Researcher: The target is the sulfur carrier subunit of molybdopterin synthase from Bacteroidota. The site spans its amino terminus, a strand with its flanking loops, and a helix. The binder is an antibody Fv.

Target: MQIVTVNILFFGITKDLAGKQRMQMQLPAKSTVADFKKALYHAHPALISMNSMAVAVNSEYAFDDQLIEENDEIALIPPVSGG

Starting binder: VH: QVQLPESGPRLVKPSETLSLTCSVSGESISSNLNSWTWIRQHPGKGLEWIGNINHRGSRHYSPSLKTRLTISIDTSKNQFYLRLNSATAADTAVYYCARGLALFKVEDGEDGTIDVWGQGTTVTVSS VL: DIVMTQSPLSLPVTPGEPASISCRSSQSLLEGGIFNFLDWYLQKPGQSPQLLIYLESWQGSGVPDRFSGSGSGTYFTLKISRVEAEDVGVYYCMQRLHGLPTFGQGTKVEIK

The two are predicted to dock like this:
């Protein structure tokens, strides 16, 4: 089976909720950002309290259907309410 | 392509130590968050998970074998090992080494999906 | 201790027909409401086991589409939509959530 390993970056409140600044996750090759989000919330349920978070992959906002690649750096970004 | 040939003596006398080597080829034993696993199968029976080790030295052993079992790793040789002390006829089995992948987990190389299996080696414990 | 129970233990099949194997666990394998930590393996005659399905329904690499997994919690099913002669062998489920991994006792699939 082909896998990819990603690096997850936590800042501010997400660092406090996760208890770490960085961690790694292995995913099957061709996993999406949506798959990543599901796995992350499963591993750290406290992050669900941040509501619908967006993710940045290599410093750019990522769509849910975007594929995850080897050594991607994934940061959690709280949604900004416009209203 | 990852391959996991097992090697070691096929006949072991009772009370002696059963020792097997798994040689990992096609990737480094230190890469990824893998758990290097031993599984056995008694004649005519199902699969039995025995134990694992990762390259950082974390180990998990089946409770039924824990007092006799040692799993070790040598990253410089790209190999991991099974030692089962005080062998009895009940240890007669086919022994498989295997790769476990910690998929969708954020913890280091613990238990995982077994995606690559060795060909298996039969060990008979008999006088 | 978690107990994994497969049914049936022996399954005679006719090529071209569907087949279904069940696996029951004594404790839920659903973690966090998201993933079921239940994998399926096939051991063909004279061969090492091979991965078919992982995490309840994810298809292993190179595994034909006729194999599918379903279920949740304590009850899981492996289905073969159209059995082929090459599908004979012993099928095992394995849990990897509670304590150390545990295999079911196996389901022997053979052509009748």
């Amino acid at each position: 089976m082909q896998i990819v390993t990603v690096n997850i970056l936590f800042f501010g409140i997400t660092k406090d909720l996760a208890g770490k600044q960085r961690m790694q996750m292995q995913l099957p090759a061709k996993s999406t950002v949506a798959d990543f989000k599901k796995a992350l919330y499963h591993a750290h349920p406290a992050l669900i309290s941040m509501n619908s978070m967006a993710v940045a992959v290599n410093s750019e906002y990522a769509f849910d259907d975007q594929l995850i690649e080897e050594n991607d750096e994934i940061a959690l970004i709280p949604p900004v309410s416009g209203g | 392509q990852v391959q996991l040939p097992e090697s070691g003596p096929r006949l072991v006398k009772p009370s002696e130590t059963l020792s097997l080597t798994c040689s990992v080829s096609g990737e480094s034993i230190s890469s990824n968050l893998n758990s290097w696993t031993w599984i056995r199968q008694h004649p005519g029976k199902g699969l039995e998970w025995i134990g694992n080790i990762n390259h950082r030295g974390s180990r998990h052993y089946s409770p039924s074998l824990k007092t006799r079992l040692t799993i070790s790793i040598d990253t410089s040789k790209n190999q991991f090992y099974l030692r089962l002390n005080s062998a009895t006829a009940a240890d007669t089995a086919v022994y498989y080494c295997a790769r476990g992948l910690a998929l969708f987990k954020v913890e280091d190389g613990e238990d995982g999906t077994i995606d690559v299996w060795g060909q298996g080696t039969t060990v008979t414990v008999s006088s | 201790d978690i107990v994994m129970t497969q049914s049936p233990l022996s399954l005679p099949v006719t090529p071209g027909e569907p087949a279904s194997i069940s696996c029951r666990s004594s404790q839920s394998l659903l973690e966090g409401g998201i993933f079921n930590f239940l994998d399926w393996y096939l051991q063909k005659p004279g061969q090492s086991p091979q991965l078919l399905i992982y995490l309840e329904s994810w298809q292993g690499s190179g595994v034909p589409d006729r194999f599918s997994g379903s279920g949740s919690g304590t009850y899981f099913t492996l289905k073969i939509s159209r059995v082929e002669a090459e599908d004979v062998g012993v099928y095992y489920c394995m849990q990897r959530l509670h304590g150390l991994p545990t295999f079911g006792q196996g389901t022997k699939v053979e052509i009748k």

Modeller: Nothing here is measured, so structures and effects on binding are all model predictions. Numbering runs sequentially along each chain, without an antibody scheme.

Researcher: Is the first trial, light-chain G33→D + W58→R, a downgrade from the start?

Modeller: No, it is a predicted upgrade, and both swaps stay. The starting binder has no reliable placement, whereas this one settles on the target. Light-chain R58 only grazes target P28 and light-chain D33 makes no lasting contact, so the contacts explain little.

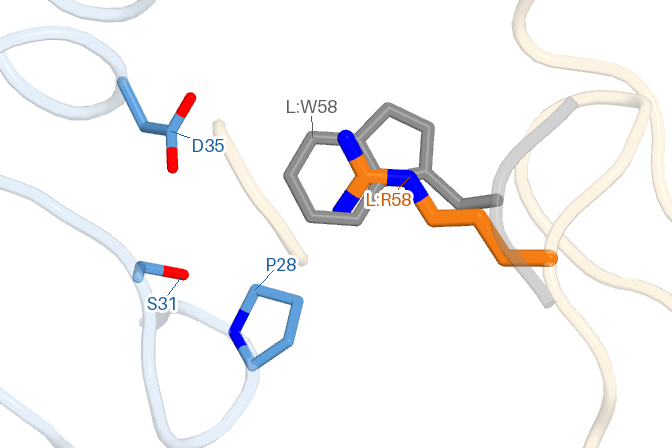
Light-chain W58→R, with the old side chain gray, the new one orange, and target P28, S31 and D35 blue. Here and below, any dashes link polar atoms that lie close in one sampled model; the text goes by what most predictions agree on, which may be fewer bonds.

Researcher: Is the effect of heavy-chain L103→Y + light-chain G32→T positive, negative or null?

Modeller: Strongly negative for predicted affinity, so both are dropped. Heavy-chain L103 rests against target M1 and P28, and light-chain G32 brushes target H42, but the variant cannot be placed reliably. Tyrosine may be too bulky there, though losing the flexible glycine could also matter.

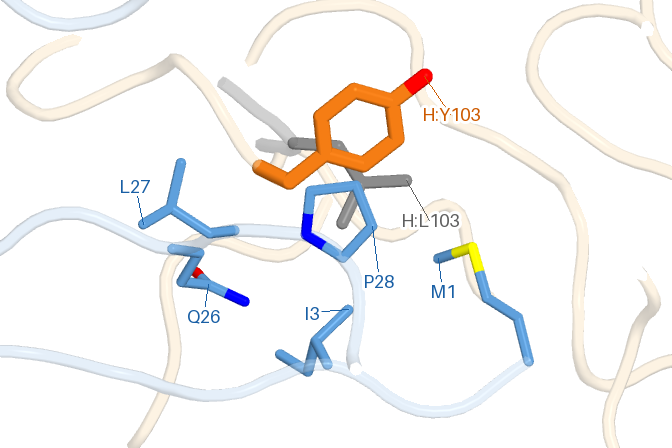
Heavy-chain L103→Y with target M1, I3, Q26, L27 and P28.

Researcher: Would light-chain S61→G hurt the binder's grip?

Modeller: No, binding is expected to hold steady, and serine stays. Either residue in this CDR-L2 position just skims target M1, suggesting the hydroxyl adds little.

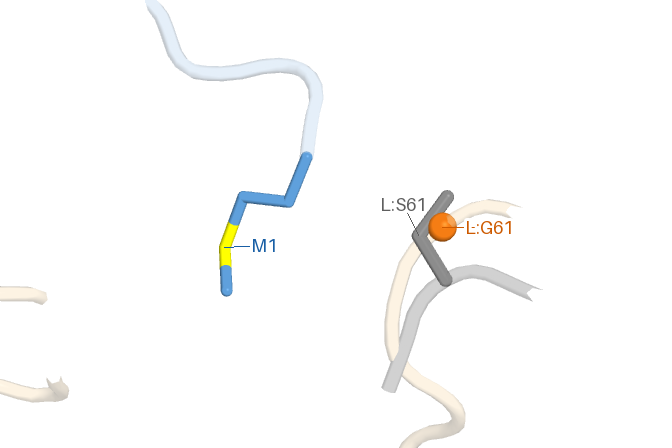
Light-chain S61→G beside target M1.

Researcher: What's the verdict on light-chain R96→S?

Modeller: Favourable: predicted binding improves, and the swap is kept. Neither residue at this CDR-L3 position holds a target contact, so removing the long, charged side chain presumably helps indirectly.

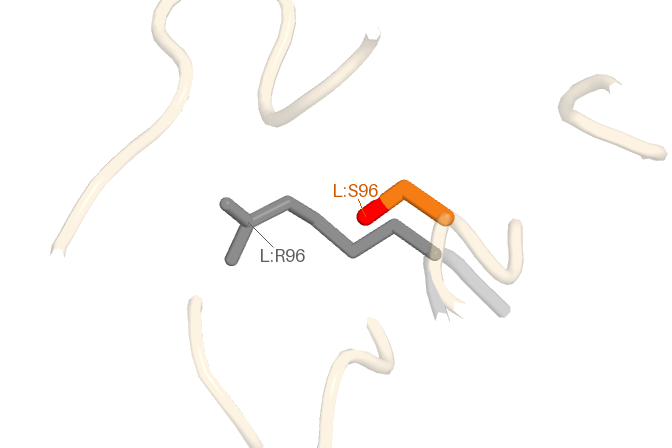
Light-chain R96→S, with no target residue near enough to draw.

Researcher: Does light-chain G32→F bind less or more avidly than the best design so far?

Modeller: Less avidly in the model, so glycine stays. Where glycine only brushes target H42, the ring lies against K38, A39 and H42 on the target helix. The added contact doesn't explain the loss; perhaps CDR-L1 pays for giving up glycine's backbone freedom.

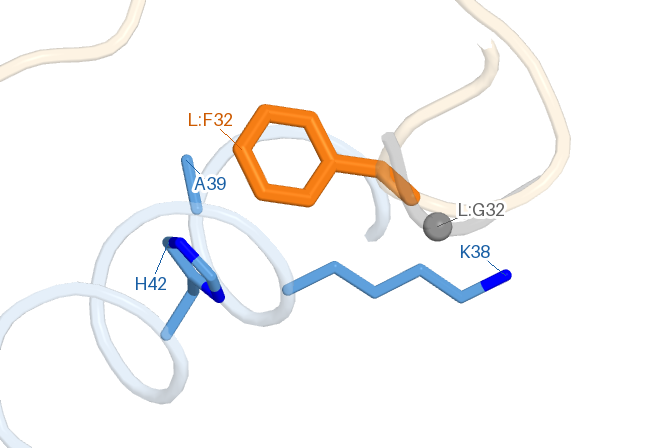
Light-chain G32→F with target K38, A39 and H42, the old binder overlaid on the new pose.

Researcher: Should heavy-chain L33→P + V106→F with light-chain G32→F + I34→V count as a downgrade?

Modeller: No, a predicted upgrade, and all four carry forward. In CDR-H3, heavy-chain V106 contacts target M23, M25 and A43. Phenylalanine reaches target M25, F36, A39, L40 and A43, and its backbone hydrogen-bonds to target K20. A large ring plausibly suits this hydrophobic patch between strand and helix.

Heavy-chain position 33 shifts from target M25 and Q26 to T5, Q24 and Q26. Light-chain V34 retains target K38, and light-chain F32 again covers the helix. That last swap loses on its own, so its companions may offset or accommodate it, but none can take sole credit.

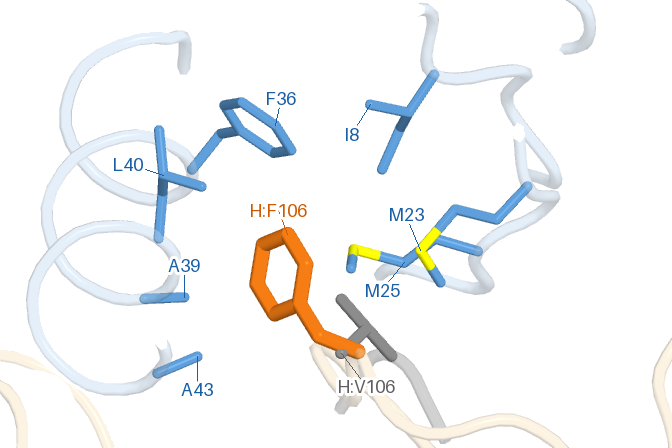
Heavy-chain V106→F among target M23, M25, F36, A39, L40 and A43.

Researcher: Is heavy-chain S31→N + P33→D positive, negative or null for affinity?

Modeller: Sharply negative, by prediction, and the pair is discarded. Proline's packing against target T5, Q24 and Q26 shrinks to a glancing contact between aspartate and Q24. Heavy-chain N31 also grazes target Q24, where serine has no stable contact. The lost packing might matter, but this trial cannot separate the two CDR-H1 swaps.

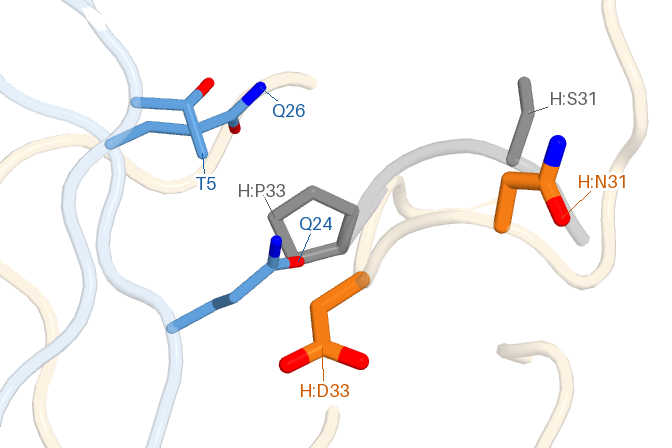
Heavy-chain S31→N + P33→D with target T5, Q24 and Q26.

Researcher: Would heavy-chain L101→K + F106→D with light-chain F32→R + D33→F loosen the grip?

Modeller: Yes, modelled binding weakens, so none is kept. Heavy-chain D106 gains a salt bridge to target K20, a hydrogen bond to H44 and contact with M23, but abandons the ring's hydrophobic patch. Light-chain R32 retains only target H42, and light-chain position 33 still makes no lasting contact. Heavy-chain K101 adds target I3 to M1. The new polar bonds may not repay the lost nonpolar packing.

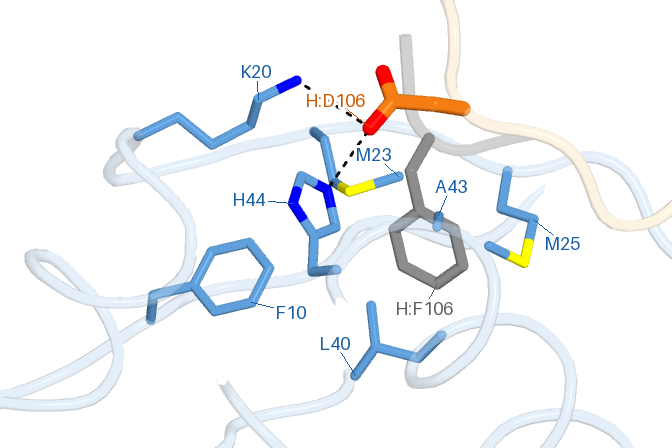
Heavy-chain F106→D with target K20, M23, M25, L40, A43 and H44.

Researcher: What's the verdict on heavy-chain P33→S + L101→F + F104→M with light-chain L55→I?

Modeller: Unfavourable, with much weaker predicted binding, and all are dropped. Heavy-chain F104 shares a backbone-to-backbone hydrogen bond with target Q26 and lies against L27, P28, S31, D35 and A39. Methionine keeps all but target S31, though a flexible chain may fill the space less well than a ring. Heavy-chain S33 and light-chain I55 lose their predecessors' contacts, while heavy-chain F101 adds target I3. Several small losses may be accumulating.

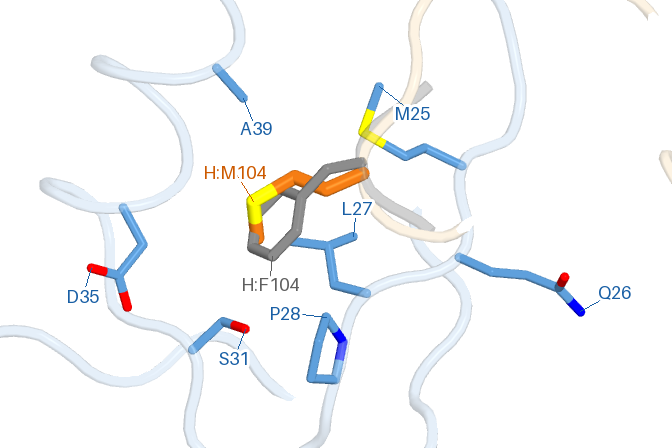
Heavy-chain F104→M with target Q26, L27, P28, S31, D35 and A39.

Researcher: Does heavy-chain F104→G + D115→N with light-chain D33→G + Y54→V bind less or more avidly?

Modeller: Far less avidly, the model predicts, so the best design so far stands. The variant has no dependable pose. It strips away two rings, heavy-chain F104 between the target's strand and helix, and the framework's light-chain Y54 against target M1. These seem likelier causes than the aspartates, which make little or no contact.

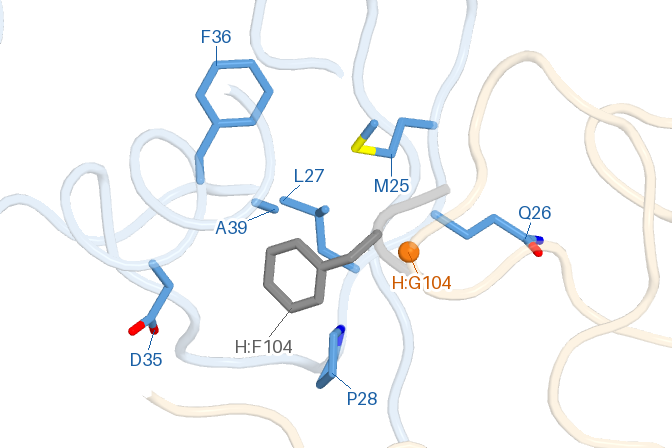
Heavy-chain F104→G overlaid on the earlier pose, with target Q26, L27, P28, D35 and A39.

Researcher: Is heavy-chain F106→L with light-chain E31→G + Y54→R + R58→Y a downgrade?

Modeller: Yes, a large predicted downgrade, and it is set aside. No trustworthy pose remains, and all four swaps alter contacting residues. Heavy-chain F106 covers the hydrophobic patch, light-chain E31 hydrogen-bonds to target H42, and light-chain Y54 and R58 rest on target M1 and P28 respectively. Leucine offers less surface and glycine has no side chain to bond with, but the blame cannot be divided.

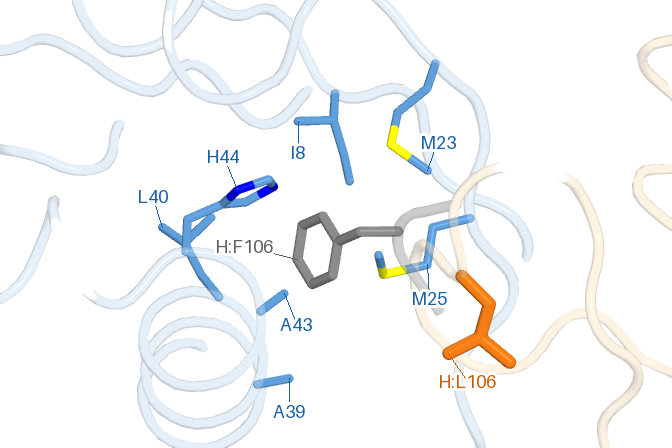
Heavy-chain F106→L overlaid on the earlier pose, with target M23, M25, A39, L40 and A43.

Researcher: Is heavy-chain P33→Y + L103→M + F104→Q with light-chain Y54→M positive, negative or null?

Modeller: Strongly negative in the prediction, so nothing carries forward. Again the binder finds no clear placement. Heavy-chain L103, against target I3, Q26, L27 and P28, forms a nonpolar pair with heavy-chain F104, which polar glutamine plausibly disrupts. The other swaps may also disturb packing on the target strand and M1.

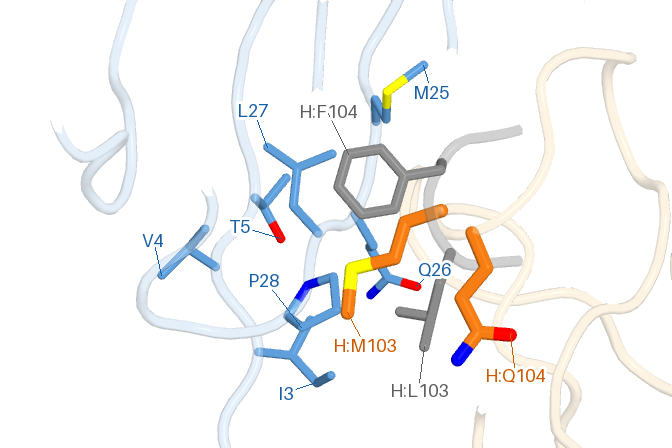
Heavy-chain L103→M + F104→Q overlaid on the earlier pose, with target I3, M25, Q26, L27 and P28.

Researcher: Would heavy-chain D108→A + light-chain F35→Y hurt the grip?

Modeller: Yes, computed binding is much weaker, and both are rejected. Tyrosine keeps phenylalanine's packing against target D35 and adds a hydrogen bond to it, while heavy-chain position 108 has no stable contact either way. The contacts don't account for this loss.

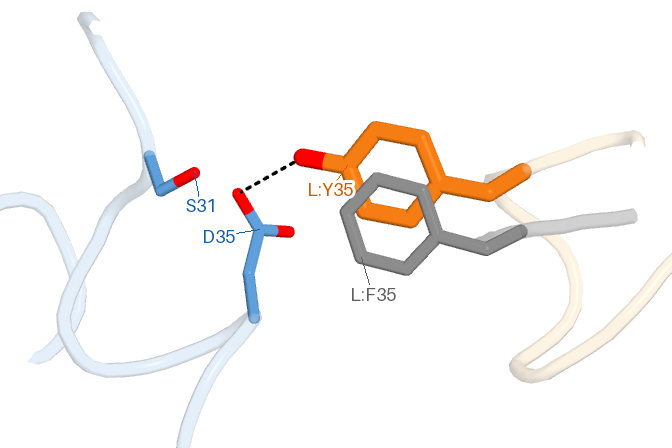
Light-chain F35→Y beside target S31 and D35.

Researcher: What's the verdict on heavy-chain P33→D + L101→K?

Modeller: Favourable: predicted binding improves, and both stay. Leucine contacts target M1, whereas lysine reaches M1 and I3, perhaps using its long hydrocarbon stem. Aspartate trades proline's packing for faint contact with target Q24 and Q26. The same aspartate fares badly alongside heavy-chain S31→N, so either that asparagine is harmful or the lysine compensates here. Neither of these swaps is tried alone.

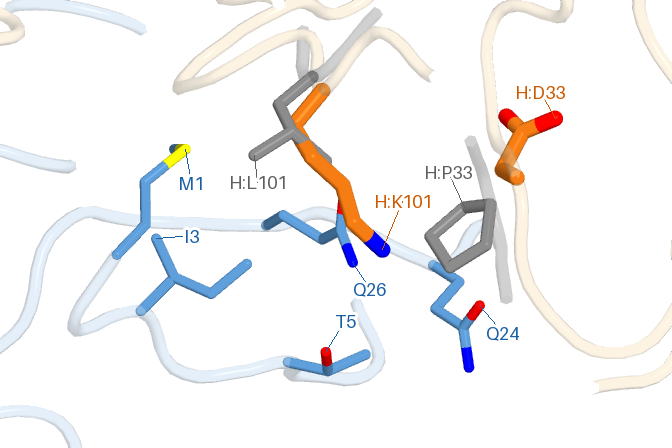
Heavy-chain P33→D + L101→K with target M1, I3, T5, Q24 and Q26.

Researcher: Does heavy-chain S35→Y bind less or more avidly than the best design so far?

Modeller: Far less avidly by prediction, so serine stays. It has no lasting target contact, yet tyrosine leaves the binder without a credible pose. The bulky ring may crowd the antibody's own loops.

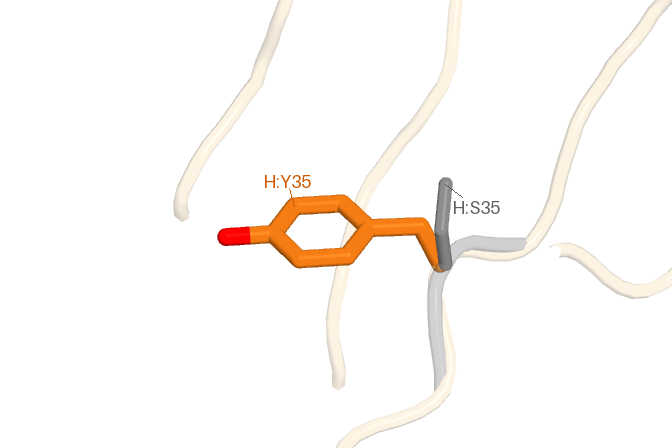
Heavy-chain S35→Y overlaid on the earlier pose, with no target residue near enough to draw.

Researcher: Which design is best overall?

Modeller: The one carrying heavy-chain L33→D + L101→K + V106→F and light-chain G32→F + G33→D + I34→V + W58→R + R96→S. Its predicted binding is far better than the start's, with moderate confidence in the interface.

Final binder: VH: QVQLPESGPRLVKPSETLSLTCSVSGESISSNDNSWTWIRQHPGKGLEWIGNINHRGSRHYSPSLKTRLTISIDTSKNQFYLRLNSATAADTAVYYCARGKALFKFEDGEDGTIDVWGQGTTVTVSS VL: DIVMTQSPLSLPVTPGEPASISCRSSQSLLEFDVFNFLDWYLQKPGQSPQLLIYLESRQGSGVPDRFSGSGSGTYFTLKISRVEAEDVGVYYCMQSLHGLPTFGQGTKVEIK

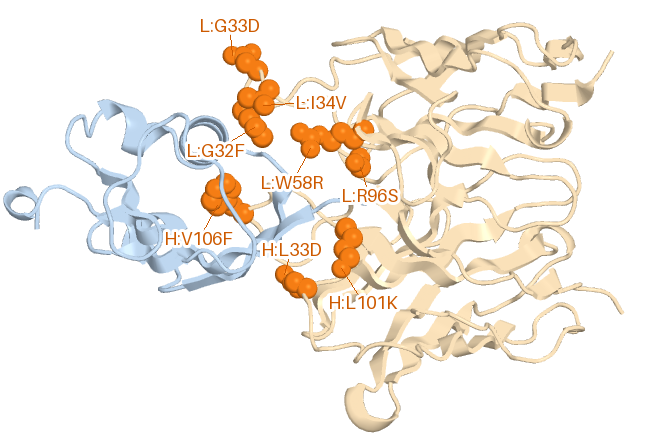
The final complex, with the target pale blue, the binder pale orange and side chains that differ from the start as orange spheres.

Researcher: What does this target want from a binder?

Modeller: The predictions favour a hydrophobic CDR-H3 core. Heavy-chain L103 lies over target M1, I3 and Q26 to P28, heavy-chain F104 spans strand and helix, and heavy-chain F106 covers the patch around target M25, F36 and L40. Backbone hydrogen bonds to target Q26 and K20 accompany the two rings.

Around that core, they favour long heavy-chain K101 and aromatic light-chain Y54 at target M1, light-chain R58 at target P28 and the A29 backbone, and light-chain E31 as a hydrogen-bond partner for target H42. Most of this rests on combined swaps, so individual preferences are inferred.

They argue against shrinking the core rings or making them polar, against bulk at heavy-chain S35, and against assuming that an extra hydrogen bond or more packing must improve a design.